The starting design was an 89-residue minibinder whose two helices lay against a largely helical patch of a thioredoxin-dependent peroxiredoxin from Cyanophyceae.

Target sequence: MNLQIELYKFQQESLKRSSPERAAIFSDFIQGLSEEFRNRRLLRIGDFAPDFTLKNTKGETIILSEQLKTGPILLKFFRGYWCPYCGLELRAYQKVVNKIRALGGTILAISPQTLVASQKTIDRHDLTYDLLSDSGFQTAQDYGLVFTVPDAVKQIYLQSGCVIPEHNGTEEWLLPVPATFVIDRRGHIALAYANVDFRVRYEPEDAIAILLSLFVGN

Starting design: MSSKENQKRIEKALEKILIELAEIGVLLEILKEAIRILRKLLKDAKGDDNKDIRKKIKEALEKVEDAEEDAEDDKEFFKKLKKIVKRRM

Computed backbone of the complex, before any changes:
Amino acid sequence: MNLQIELYKFQQESLKRSSPERAAIFSDFIQGLSEEFRNRRLLRIGDFAPDFTLKNTKGETIILSEQLKTGPILLKFFRGYWCPYCGLELRAYQKVVNKIRALGGTILAISPQTLVASQKTIDRHDLTYDLLSDSGFQTAQDYGLVFTVPDAVKQIYLQSGCVIPEHNGTEEWLLPVPATFVIDRRGHIALAYANVDFRVRYEPEDAIAILLSLFVGN
Amino acid sequence: MSSKENQKRIEKALEKILIELAEIGVLLEILKEAIRILRKLLKDAKGDDNKDIRKKIKEALEKVEDAEEDAEDDKEFFKKLKKIVKRRM
Repeated sequence: MNLQIELYKFQQESLKRSSPERAAIFSDFIQGLSEEFRNRRLLRIGDFAPDFTLKNTKGETIILSEQLKTGPILLKFFRGYWCPYCGLELRAYQKVVNKIRALGGTILAISPQTLVASQKTIDRHDLTYDLLSDSGFQTAQDYGLVFTVPDAVKQIYLQSGCVIPEHNGTEEWLLPVPATFVIDRRGHIALAYANVDFRVRYEPEDAIAILLSLFVGN
Repeated sequence: MSSKENQKRIEKALEKILIELAEIGVLLEILKEAIRILRKLLKDAKGDDNKDIRKKIKEALEKVEDAEEDAEDDKEFFKKLKKIVKRRM
């Protein structure tokens, strides 16, 4: 089943269970974030990808520029284990991991979560690819993805028992906009996708098509 | 990347492709058998008294049929990639 269809089905079920007030708060959030991000200069195809040095859940140091020596990188930014849309996305990309690897690529998924929460994410979704912990949001900031959770949305998460900063080992209510990049071996962006609507994610097979294009274009 | 390194990359890709095609073949055998079994169970459960069981069997059948279609699509992807890789060897 196509990821965008699964995400849409989940969204429709969630809306059926939401009060009109809750739905309006999230609608306003997405609209406000769209306005905030309109003037932000995000990475584009052809740009150099900002380098990073982050830990995976095994405590190993992962450096983007070193990873690129072995092949292109499919890079995901996601919000956290508490996010059901992120869960759907991570599992959908797990289904294509062997296609990525056959094309010489590696998938890395970055979140602000602690190493413990990242390992919880791997265990919950049976992932075989690395989740990297962006403690302090520096990598998400370098990619232009960071925003502050508005107070109305913060209150919704608190009322449901989701204390986002605790998952991230911080007191700040910051999150990255979910995003998908493909970075070629030269360190240039070959795909840049970020949607302020956290319910919409990049389709795995479309990312595979970009990796295939890089594979055959050499 | 040197010509020798590029050839190793292509050979490694072919190895992964062949492993994937073999694994998909096994998966398709399992899924097609499961479909046959579920269709027989559905046929055997005809009647108004079996409506709840029939619903559960149909839900399981739909899931297995979706998985079989996904596996067929993956098979075609790796077959196409195999052709591309072999031409570059």

On the binder's first helix, Arg9 and Ala13 rested on target Phe215, while Lys16 and Glu20 reached Ala102 and Asn98. On the second, Asp74, Phe77 and Phe78 gathered around target Lys99, and Leu81, Val85 and Arg88 also met Phe215. Binding was never measured; all structures and outcomes here are computed predictions.

## Variant 1

M1Q, F78H and L81W changed three binder contacts: Met1 with target Arg185, Phe78 with Lys99, and Leu81 with Leu103 and Phe215. On a quick pass, the edits seemed to hurt predicted binding badly. No reliable pose emerged. Tryptophan may have crowded the leucine's site, or histidine may have covered Lys99 poorly, but the effects could not be separated.

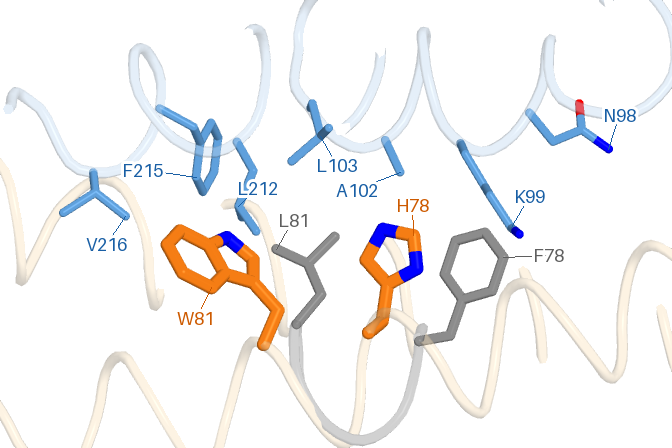
L81W and F78H near target Lys99, Leu103 and Phe215, with old side chains gray, new ones orange and target residues blue. Only one of the repeated predictions is pictured each time, with dashes for its possible hydrogen bonds; a bond that most other predictions lack is treated as absent in the text.

## Variant 2

N6R replaced an asparagine with no steady target contact, and R9M an arginine lying on target Phe215. Carrying both, the binder was predicted to interact more strongly than the starting design, and it became the incumbent. Met9 packed against Phe215 and Asn218, which Arg6 also grazed. An uncharged, flexible methionine plausibly suited the aromatic ring, though either edit could have supplied the gain.

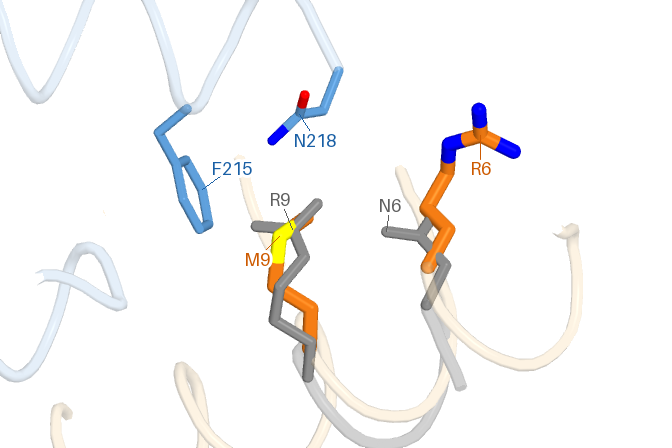
R9M and N6R beside target Phe215 and Asn218.

## Variant 3

A34N altered a position off the interface, while D74S removed an aspartate that formed a salt bridge with target Lys99 and sat near the like-charged Glu205. The pair made the modelled binder far less sticky. It had no dependable placement. The likelier cause was serine, which is short and cannot balance the lysine's charge.

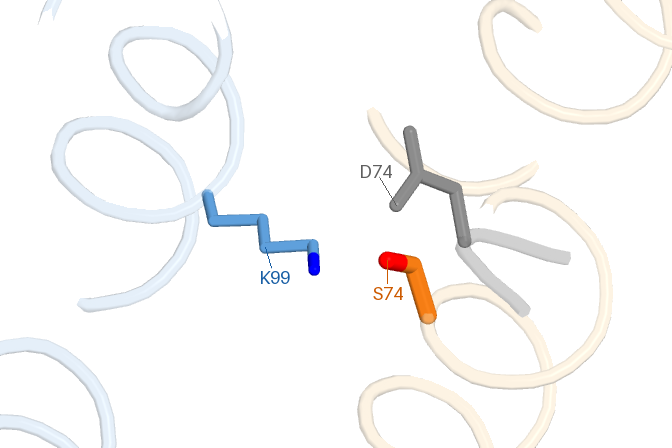
D74S near target Lys99, with the variant laid onto the earlier pose.

## Variant 4

D66N and R87K changed two second-helix residues that had no lasting contact with the target. Relative to the incumbent, they left the predicted association about the same and were not kept. The new side chains also stayed clear, probably explaining the indifference.

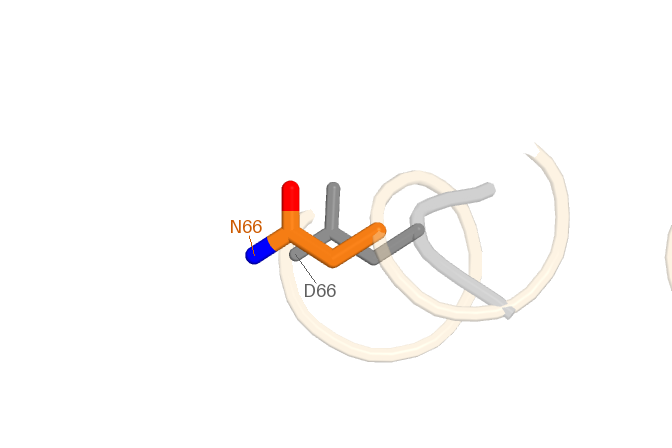
D66N, with no target residue close enough to draw.

## Variant 5

D74Q neutralized the partner of target Lys99. R88W replaced an arginine that packed on target Val216 and hydrogen-bonded to the backbone of Phe215, Val216 and Asn218. Predicted binding appeared to suffer greatly. The complex could not be modelled with confidence. Glutamine cannot form a salt bridge, and tryptophan lacks arginine's array of hydrogen-bond donors, so either loss may have mattered.

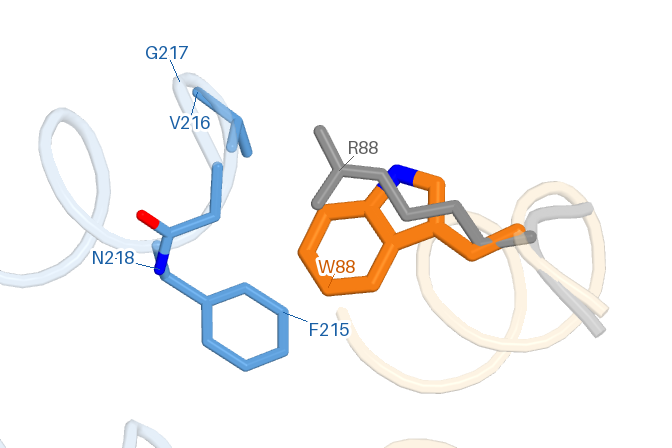
R88W near target Phe215, Val216 and Asn218, with the variant laid onto the earlier pose.

## Variant 6

K16A shortened a lysine that touched target Ala102 and hydrogen-bonded to the Arg101 backbone; E23R and V26P changed residues without steady contacts. With all three, the computed interaction was stronger, and this variant became the incumbent. Ala16 still packed on Ala102 but lost the hydrogen bond, Arg23 brushed Asn98, and Pro26 made no contact. Binder Asp70 regained a bond to the backbone of target Met1, present at the start. Shedding a long cation near target Arg101 may have helped, but no edit was tested alone.

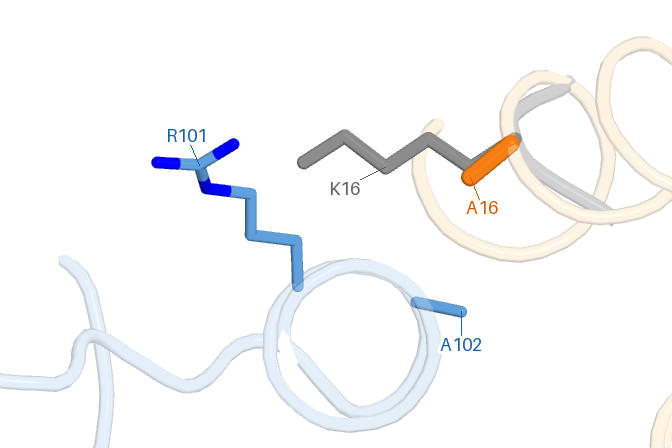
K16A beside target Arg101 and Ala102.

## Variant 7

E20D shortened the glutamate hydrogen-bonded to target Asn98, and D70T replaced the aspartate bonded to the target's Met1 backbone. These edits rendered the binder less sticky in the prediction and were dropped. Asp20 formed a salt bridge with Arg101, while Thr70 packed against Lys95. The new contacts apparently did not make up for the old, perhaps because glutamate's extra carbon was needed to reach Asn98.

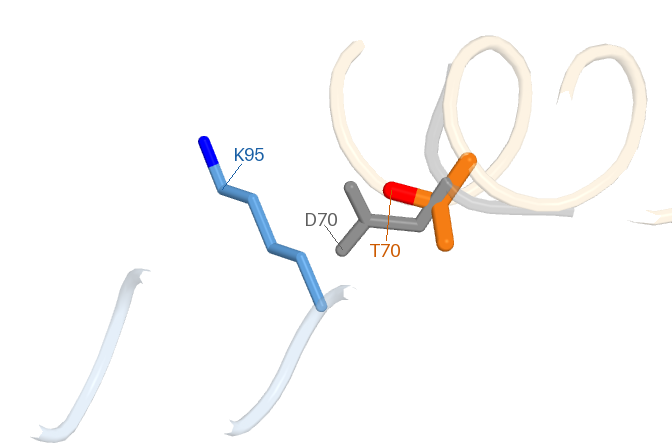
D70T near target Lys95, with the old binder laid onto the new pose.

## Variant 8

R23K changed a glancing contact with target Asn98, D70G removed the side chain bonded to target Met1, and F77A removed a ring packed against Lys99, Leu103 and Ile208. Relative to the incumbent, the modelled association weakened sharply. No trustworthy pose remained. Alanine probably left a nonpolar gap, and glycine may also have loosened the helix.

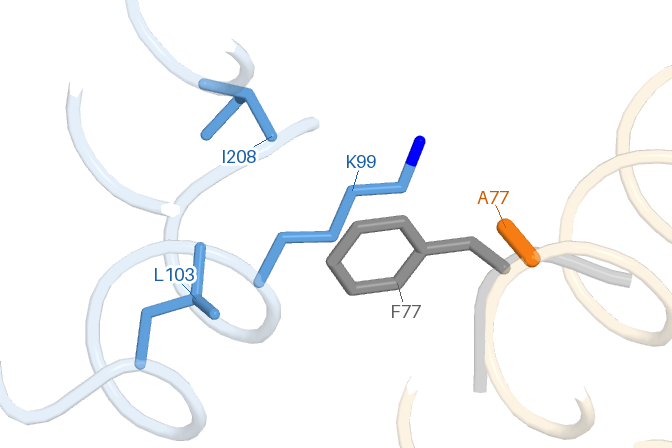
F77A near target Lys99, Leu103 and Ile208, with the variant laid onto the earlier pose.

## Variant 9

E5D shortened a residue that grazed target Arg185, and F77V replaced the ring contacting Lys99, Leu103 and Ile208. At first look, the pair was very damaging to predicted binding. The binder's position became uncertain. Since E5D was conservative and peripheral, valine was the likelier cause: it is hydrophobic, but probably too short to span those three residues.

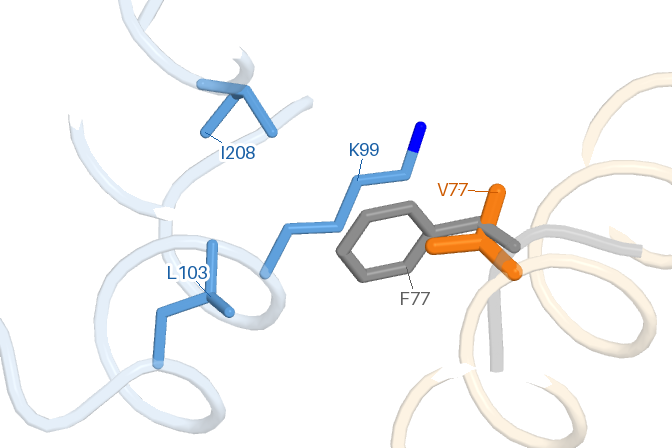
F77V with target Lys99, Leu103 and Ile208.

## Variant 10

G25P, K56R and E72K all fell at positions lacking steady target contacts. Carrying them, the binder roughly matched the incumbent's predicted interaction, so they were not adopted. None made a new contact. Binder Arg6 and Asp70 lost their hydrogen bonds to the backbone of target Asn218 and Met1, respectively, suggesting that these bonds contributed little.

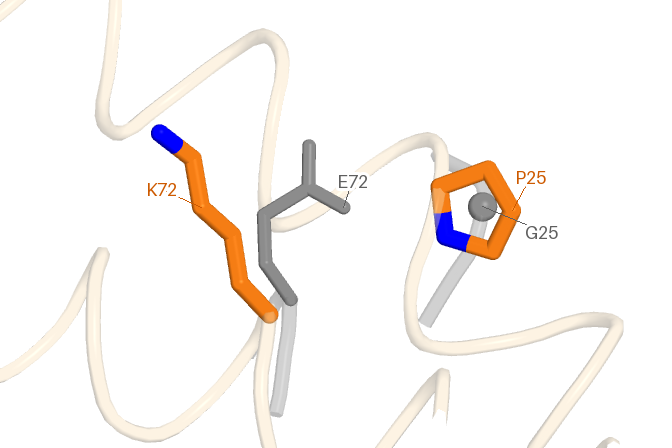
G25P and E72K, with no target residue near enough to draw.

## Variant 11

E20Y replaced the partner of target Asn98, D74E lengthened the acid paired with Lys99, and L81M changed the leucine on Leu103 and Phe215. The computed result was a much less sticky binder. It found no convincing pose. Charge at 74 and hydrophobicity at 81 were both preserved, so exact shape may have mattered, unless the bulky Tyr20 was responsible.

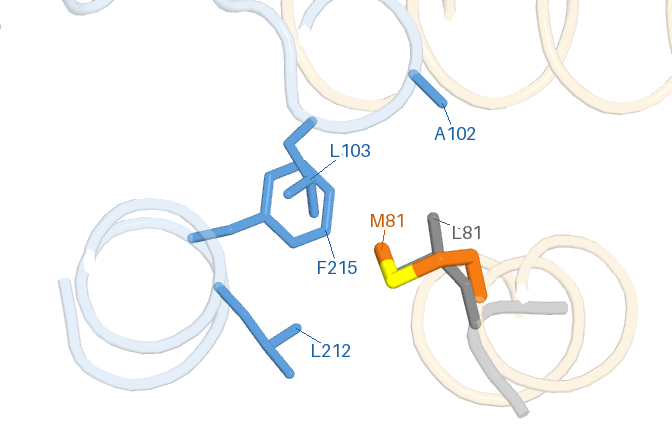
L81M near target Ala102, Leu103, Leu212 and Phe215.

## Variant 12

A13L enlarged an alanine resting on target Phe215, F77Y added a hydroxyl to the ring on Lys99, Leu103 and Ile208, and L81I reshaped the contact with Leu103 and Phe215. Against the incumbent, predicted association fell steeply.

Tyr77 and Ile81 kept the old partners, Tyr77 added a bond to the Lys99 backbone, and binder Ile84 met Phe215. However, Leu13 only skimmed Phe215 and residues around Ala102, and binder Met1 and Arg6 lost contacts at the edge of the site. The larger leucine may have pushed the first helix away.

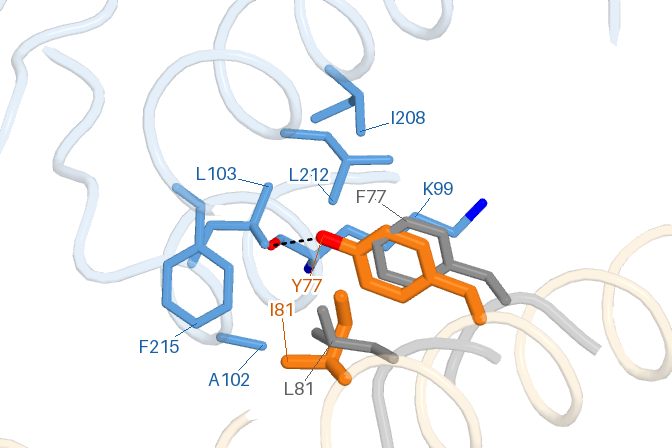
F77Y and L81I among target Lys99, Leu103, Ile208 and Phe215.

## Variant 13

I53L, E62D and D73N were modest changes to second-helix residues that did not steadily touch the target. They seemed neutral for predicted binding and were set aside. All three remained out of contact, so there was probably little to gain or lose.

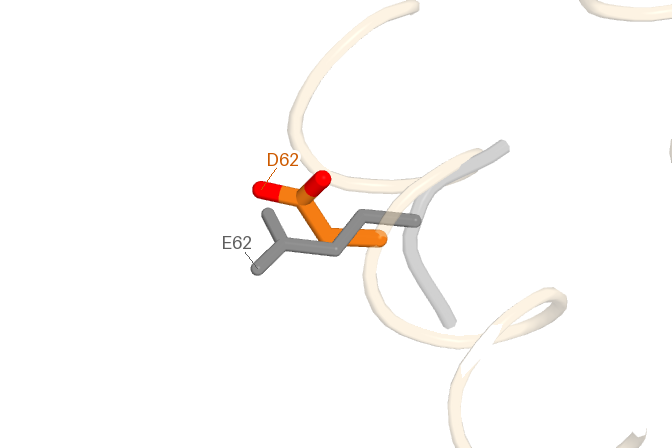
E62D, with no target residue within drawing range.

## Variant 14

E62D returned alongside K80M, neither original residue having a steady target partner. The modelled interaction was about as strong as that of the incumbent, which stayed in place. Met80 just reached target Leu212, and binder Arg6 lost its bond to Asn218. So light a hydrophobic touch presumably added little.

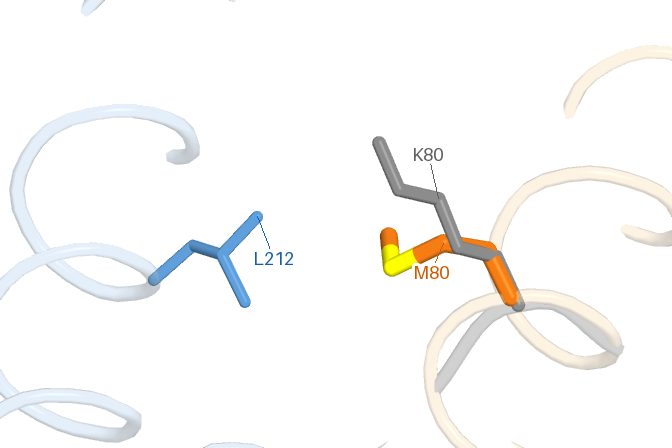
K80M near target Leu212.

## Variant 15

E5L changed the residue grazing target Arg185, D74M removed the salt bridge to Lys99, and L81R replaced the leucine against Leu103 and Phe215. Together they left the binder far less sticky by prediction. No credible pose was found. Both an unpaired lysine and an arginine forced into a nonpolar site were plausible penalties.

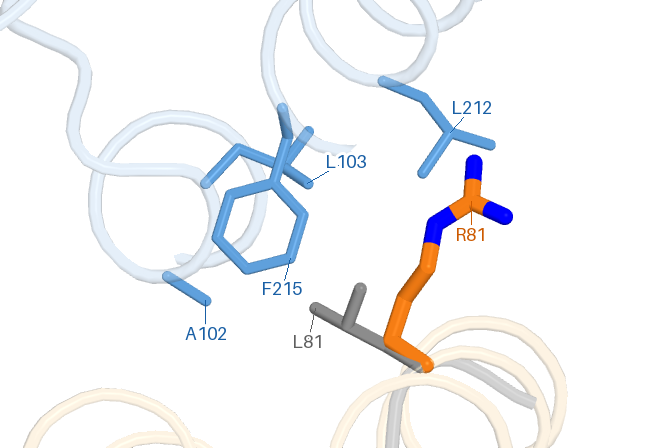
L81R near target Leu103, Leu212 and Phe215, with the variant laid onto the earlier pose.

## Variant 16

E29P and E68W replaced one glutamate on each helix, both without steady target contacts. Relative to the incumbent, the computed association hardly changed, and neither edit was retained. The new residues did not engage the target, and the loss of binder Asp70's bond to target Met1 again appeared to cost little.

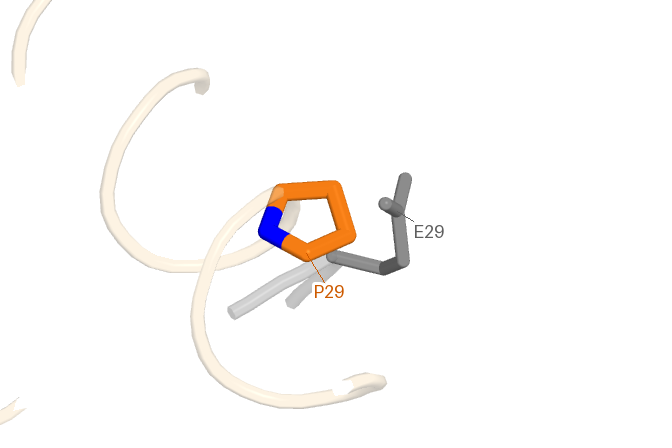
E29P, with no target residue close enough to show.

## Variant 17

M9F and V85M enlarged two residues on target Phe215, the first also touching Asn218, while F78Y added a hydroxyl to the ring on Asn98 and Lys99. The set seemed to hurt predicted binding severely.

Phe9 and Met85 still met Phe215, and Tyr78 hydrogen-bonded to the backbone of Asn98 and Lys99. Position 9 lost Asn218, however, and binder Met1 and Arg6 lost their edge contacts. Crowding around Phe215 was possible, but the contacts did not fully explain so large a drop.

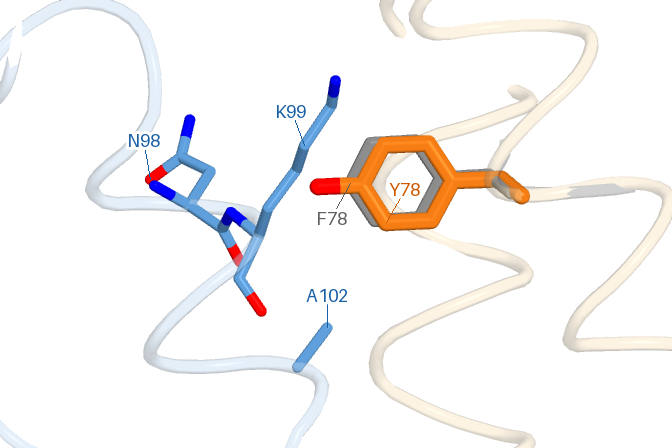
F78Y beside target Asn98, Lys99 and Ala102.

## What the target favored

Variant 6 was the best design overall, carrying N6R, R9M, K16A, E23R and V26P. It had a confidently modelled interface and better predicted binding than the start.

Final design: MSSKERQKMIEKALEAILIELARIGPLLEILKEAIRILRKLLKDAKGDDNKDIRKKIKEALEKVEDAEEDAEDDKEFFKKLKKIVKRRM

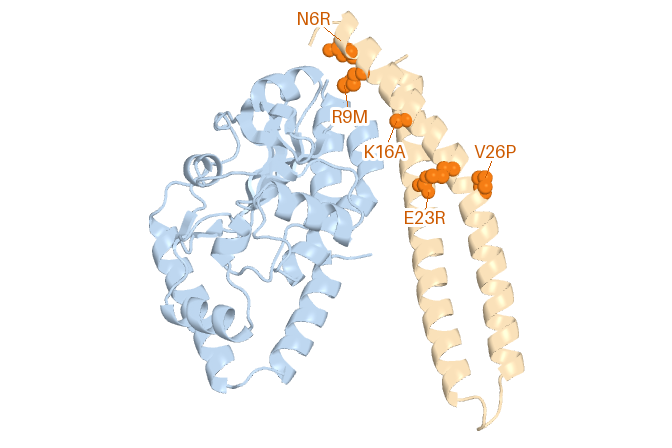
The final complex, with the target pale blue, the binder pale orange and side chains that differ from the start as orange spheres.

The predictions favor keeping the second helix's contacts intact: a short acid, Asp74, against target Lys99; phenylalanines at 77 and 78 over Lys99, with Phe77 reaching Leu103 and Ile208; and Leu81 on Leu103 and Phe215. Every variant that changed one of these fared far worse, though always with other edits present. Around target Phe215, they favor modest nonpolar side chains (Met9, Ala13 and Val85), with Arg88 bonding to the backbone. A small residue at 16 opposite target Ala102, and glutamate at 20 for Asn98, complete the preferred face.

The changes to avoid, by these predictions, are shrinking Phe77, neutralizing Asp74, and adding bulk or charge to the nonpolar packing around target Phe215. Variants that gained hydrogen bonds through tyrosine at 77 or 78 still fared poorly, and those edited only away from the interface brought no predicted benefit.